Designing a minibinder for a polyketide cyclase/dehydrase

The surface this binder covers on its target, a polyketide cyclase/dehydrase from Actinomycetota, consists of a helical stretch, several loops and a little of one strand. It mixes hydrophobic side chains with acidic ones. The binder, 63 residues long, meets it with two helices.

Target sequence: MATLRSELAIAKPADVVWSVVVDDPIESWFPLIASSAVEGTSRTIVLQDGTKVEERIVTRDSTLRRFQYQIVGGDLPVESHLGTVDVIETSPTSSLVVYSTEIAPDAIGDVMGPAIAESLSGIRDRLE

Starting binder: SRDEDELAMARFAVLVIKIKKERHAGLLSKEEIYEITKAFADAFIGHFTNPEAIQMLKEAVAE

The predicted pose of the binder on its target:
Amino acid sequence: MATLRSELAIAKPADVVWSVVVDDPIESWFPLIASSAVEGTSRTIVLQDGTKVEERIVTRDSTLRRFQYQIVGGDLPVESHLGTVDVIETSPTSSLVVYSTEIAPDAIGDVMGPAIAESLSGIRDRLE
Amino acid sequence: SRDEDELAMARFAVLVIKIKKERHAGLLSKEEIYEITKAFADAFIGHFTNPEAIQMLKEAVAE
Repeated sequence: MATLRSELAIAKPADVVWSVVVDDPIESWFPLIASSAVEGTSRTIVLQDGTKVEERIVTRDSTLRRFQYQIVGGDLPVESHLGTVDVIETSPTSSLVVYSTEIAPDAIGDVMGPAIAESLSGIRDRLE
Repeated sequence: SRDEDELAMARFAVLVIKIKKERHAGLLSKEEIYEITKAFADAFIGHFTNPEAIQMLKEAVAE
């Protein structure tokens, strides 16, 4: 089991950043993702190379500004996974985004860490 | 199987390398991009026993 965390300060209000995380299609800010489809709590992901990832949305809490999801199927060799995106208000015009992941086996965590870091930059780039 | 798992992880890692190269193009030198992607690949290759998976990562870094 690997535990991963990346964080990035974004000079935008927390509600603005939060709307990107929960209202926009994930491919609009997550560079590895070519397309997504959401139906209820199920999310189907297609990566830029055609790899399919099936996900379940576990938490969407607008009070906490916390979004959590799990990989539950598809083409990646994931044994267990929980992804967490927190949007923390640091001022009326600034936020800290924290993207955490618990994942097994450890080997896929080595790839996921850099992917997470790129996605945080993607959120910032989309807003700036 | 382990071989199928290693190939799937290698494909995912190759995608990460390609995206990193794209996002850093014009911001970092080609040498800096090579160093970053090689460091990523080297840290990851140690998990592989499949020569095809290893070769996929080496080729992605070299491109």

All structures and binding outcomes here come from predictions of the complex, with nothing measured. Each candidate mutates the binder and is compared with the running best, initially the starting design.

Q: True or false: D5Q strengthens binding to the target.

A: False; predicted binding gets far weaker. Asp5, on the binder's first helix, rests against target Pro77, and the glutamine variant cannot be placed reliably. That contact alone doesn't explain so large a drop.

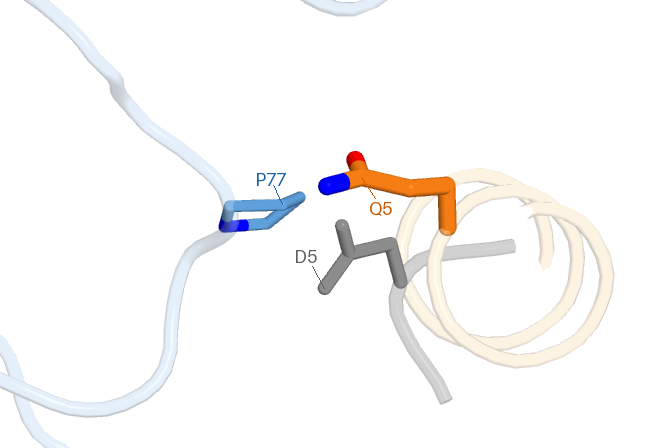
D5Q beside target Pro77, with the old side chain in gray, the new one in orange and the target's residues in blue. In every panel, a dashed line is a polar contact in that particular model; some don't hold up in repeat predictions, and the text doesn't count them.

Q: Suppose R11K+R23Y were introduced. What would happen to binding?

A: It is predicted to weaken sharply. Binder Arg11 only grazes target Asp49, but binder Arg23 lies against target Pro31 and forms salt bridges with Glu118 and Asp125. The variant has no dependable binding position, plausibly because tyrosine cannot supply that charge, though the mutations aren't separated here.

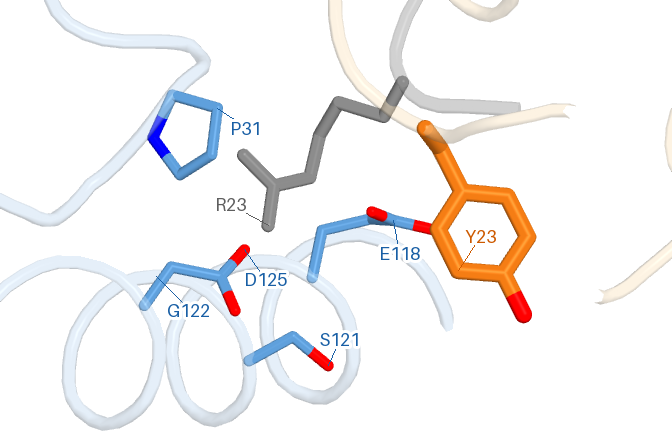
R23Y overlaid on the earlier pose, near target Pro31, Glu118 and Asp125.

Q: Is binding impaired by M9I+I19V?

A: No, it's predicted to be preserved. Binder Ile9 keeps methionine's contacts with target Pro77 and Ile108 but loses Ala107, while binder Val19 still meets target Pro31 and Leu32. Both positions stay hydrophobic, which may suffice. The running best is unchanged.

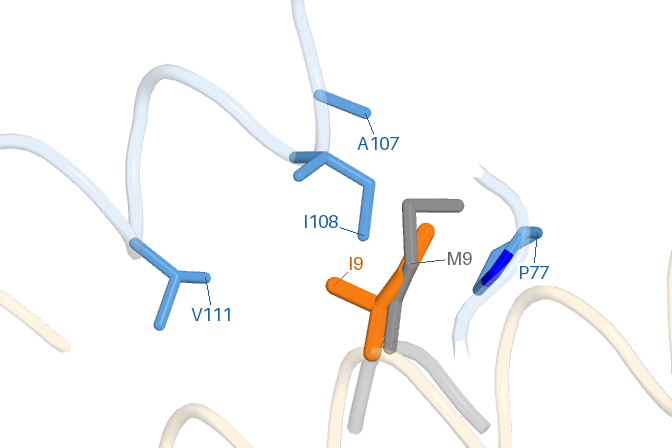
M9I among target Pro77, Ala107, Ile108 and Val111.

Q: How does L15E+I19E affect affinity?

A: Predicted affinity decreases. Binder Leu15 covers target Leu32, Leu47 and Gln48, and binder Ile19 covers target Pro31 and Leu32. With glutamates, no convincing complex emerges. Burying charges against this largely nonpolar patch is probably costly.

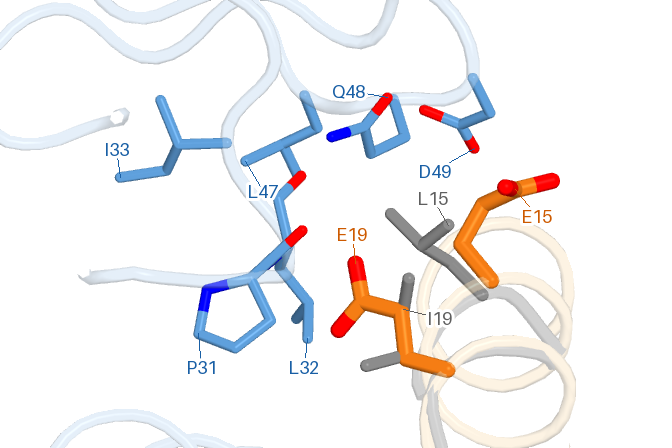
L15E+I19E overlaid on the earlier pose, around target Pro31, Leu32, Leu47 and Gln48.

Q: Does H24R+H47L push affinity up or down?

A: Far down, in the prediction. Binder His24 only brushes target Glu118, whereas His47, on the binder's second helix, contacts target Ala107 and hydrogen-bonds to Asp110. Leucine cannot make that bond, but the variant's placement is uncertain and either mutation could be responsible.

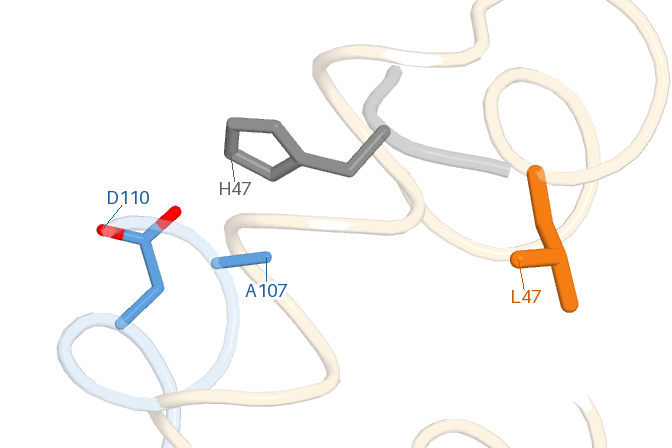
H47L overlaid on the earlier pose, beside target Ala107 and Asp110.

Q: True or false: F12L strengthens binding.

A: False; modelled binding gets much weaker. Binder Phe12 nestles among target Leu32, Leu47, Leu76, Val111 and Met112. Leucine leaves the complex ill defined, probably because it fills this hydrophobic hollow less well than the aromatic ring.

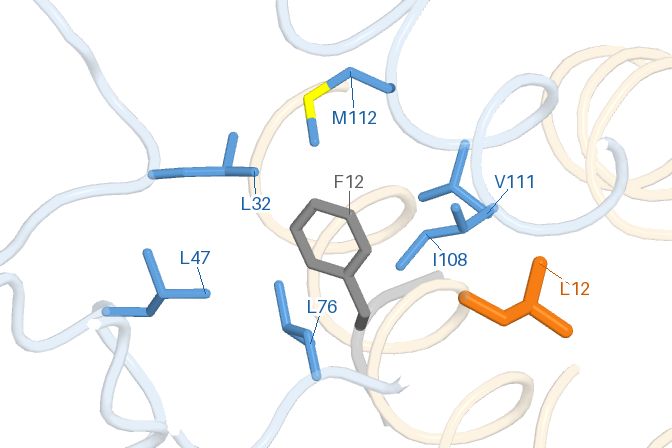
F12L overlaid on the earlier pose, among target Leu32, Leu47, Leu76, Val111 and Met112.

Q: Suppose the binder carried R23L. What would happen?

A: Binding is expected to weaken greatly. Leucine cannot replace binder Arg23's salt bridges to target Glu118 and Asp125, and the binder finds no clear seat. This single mutation suggests that a nonpolar side chain suits that acidic spot poorly.

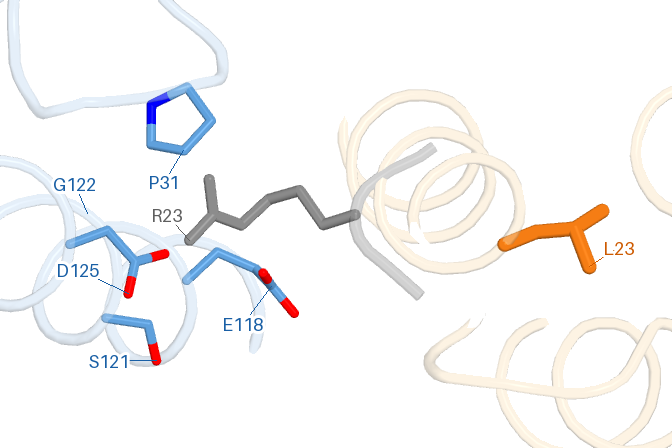
R23L overlaid on the earlier pose, near target Pro31, Glu118 and Asp125.

Q: Is binding impaired by A43K+F44V?

A: Not at all; predicted binding is greatly enhanced. Binder Ala43 hardly reaches target Asp110, while lysine lies against it and forms a salt bridge. Binder Val44 keeps phenylalanine's contacts with target Asp110 and Val111, and binder His47 now also presses on that aspartate. The charge pair, the reduced bulk or both may account for the gain. This candidate becomes the running best.

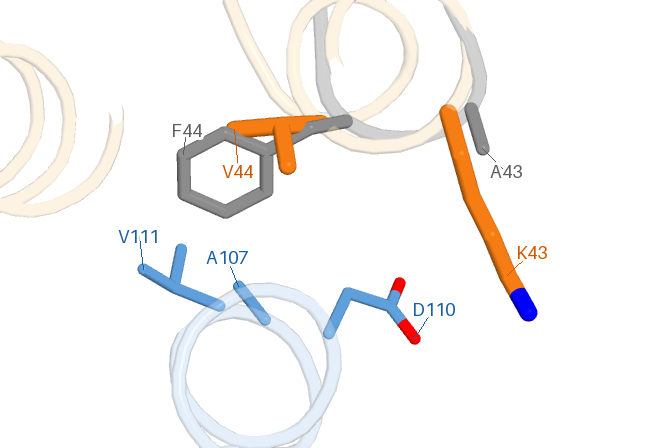
A43K+F44V beside target Ala107, Asp110 and Val111.

Q: What is the effect of A8R+I19M on affinity?

A: No discernible effect is predicted. Binder Arg8 contacts target Pro77 as alanine does, and binder Met19 adds target Glu118 to Pro31 and Leu32. Among other shifts, binder Phe12 and Leu15 lose target Leu32, so gains and losses may cancel. Neither mutation is kept.

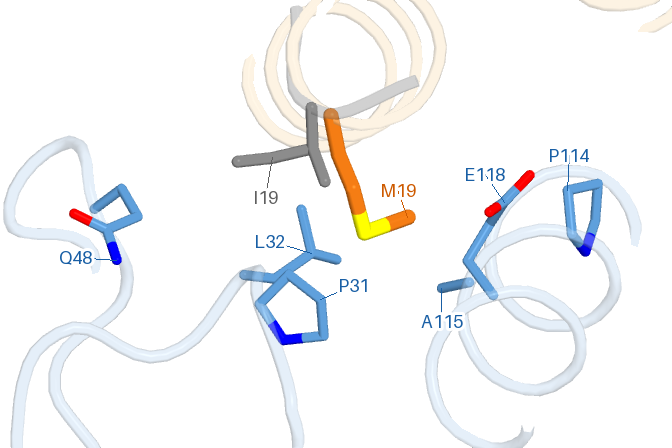
I19M near target Pro31, Leu32 and Glu118.

Q: In your view, does K20F move affinity up or down?

A: Up, according to the prediction. Binder Lys20 contacts target Pro114 and forms a salt bridge with Glu118, while phenylalanine merely skims that glutamate. The contacts don't explain the improvement. K20F joins A43K+F44V in the running best.

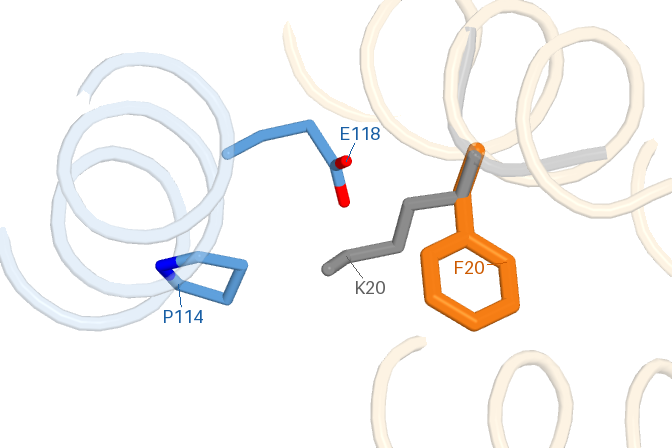
K20F beside target Pro114 and Glu118.

Q: True or false: R11V strengthens binding.

A: False; computed binding is essentially unchanged. Binder Arg11 grazes target Asp49, and valine grazes both it and target Thr51. The position appears peripheral, and arginine stays.

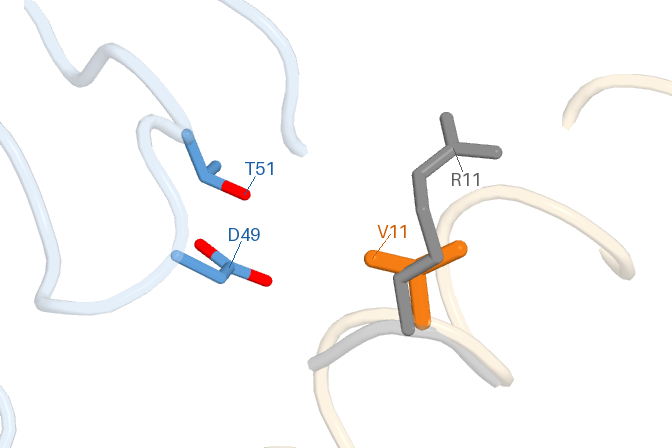
R11V near target Asp49 and Thr51.

Q: Suppose V16L+R23K were introduced. How would binding respond?

A: It is predicted to weaken severely. Binder Val16 lightly touches target Leu32, Val111, Pro114 and Ala115, while leucine presses on target Leu32, Pro114, Ala115 and Glu118. Binder Lys23 retains arginine's salt bridges but loses target Pro31. Binder Phe12 also loses target Ile108, and binder His24 its hydrogen bond to target Glu118. Crowding by leucine or the loss of arginine's shape could be the cause.

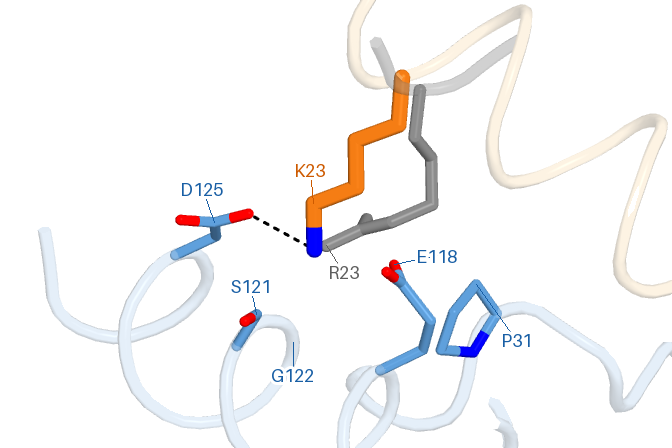
R23K near target Pro31, Glu118 and Asp125.

Q: Is binding impaired by E6D+I19V?

A: No, it's preserved in the model. Binder position 6 has no consistent target contact with either acid, and binder Val19 keeps isoleucine's contacts with target Pro31 and Leu32. A smaller hydrophobic residue again seems adequate, though the running best stands.

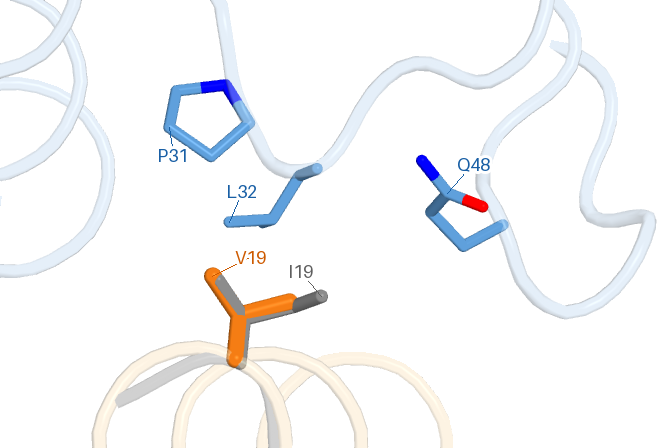
I19V beside target Pro31, Leu32 and Gln48.

Q: What does F20R+H47L do to affinity?

A: Computed affinity decreases. Binder Arg20 gains contact with target Pro114 and a salt bridge to Glu118, while binder Leu47 keeps target Ala107 but loses the hydrogen bond to Asp110. Packing also shifts around binder Phe12 and Ala13. Either mutation may contribute, since one removes a polar contact and the other restores the charge that K20F took away.

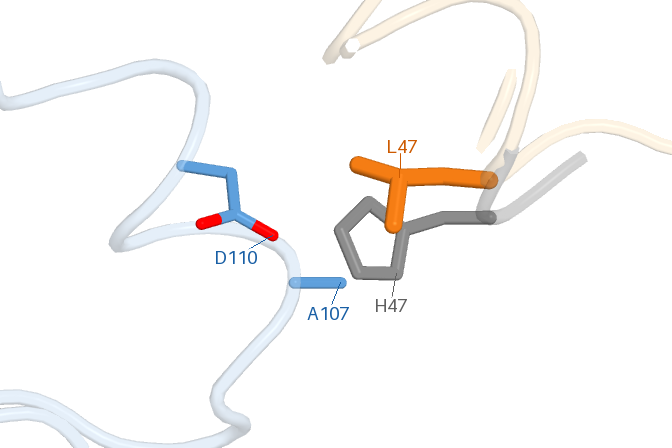
H47L beside target Ala107 and Asp110.

Q: Would you expect R11N to push affinity up or down?

A: Neither direction, the prediction suggests. Asparagine, like arginine, only brushes target Asp49, which fits a position on the rim of the interface. It is not carried forward.

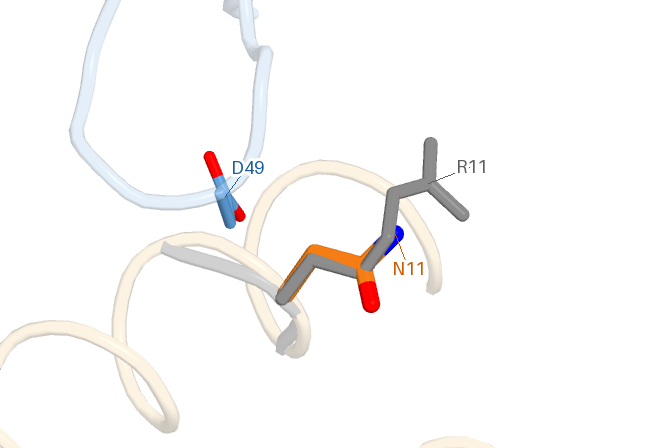
R11N near target Asp49.

Q: True or false: D5G strengthens binding.

A: False; predicted binding stays about the same. Glycine gives up most of binder Asp5's contact with target Pro77, so that contact seems dispensable in this design. The drop with D5Q in the starting design remains unexplained, and aspartate stays.

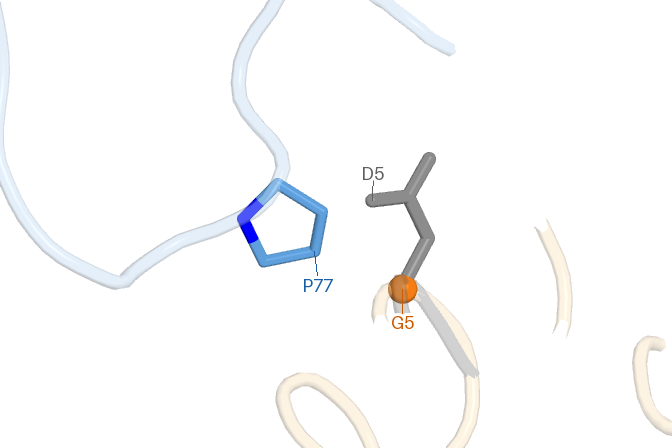
D5G beside target Pro77.

The best design overall carries K20F+A43K+F44V. It has a confidently modelled interface and is predicted to bind far better than the start.

Final binder: SRDEDELAMARFAVLVIKIFKERHAGLLSKEEIYEITKAFADKVIGHFTNPEAIQMLKEAVAE

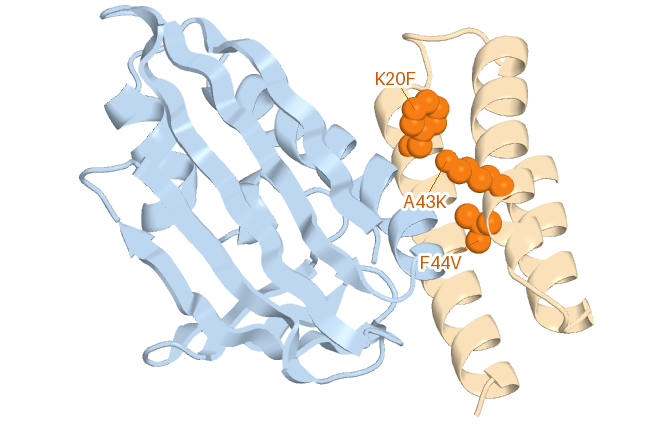
The final complex, with the target in pale blue, the binder in pale orange and the side chains changed by K20F+A43K+F44V as orange spheres.

For this target, the predictions favor a hydrophobic face on the binder's first helix. Binder Phe12 fills the hollow around target Leu32, Leu47, Leu76 and Val111, supported by nonpolar residues at binder positions 9, 15 and 19, with isoleucine, valine or methionine tolerated at the last. They also favor binder Arg23 facing target Glu118 and Asp125, and phenylalanine over lysine at binder position 20.

On the second helix, they favor binder Lys43 and Val44 as a pair, along with His47, all gathered around target Asp110. Binder position 11 accepts varied side chains. The predictions argue against leucine at binder position 12 or 23 and glutamine at 5. From paired mutations, and so less certainly, they also argue against glutamates at 15 and 19, leucine at 16 or 47, arginine at 20, and tyrosine or lysine at 23.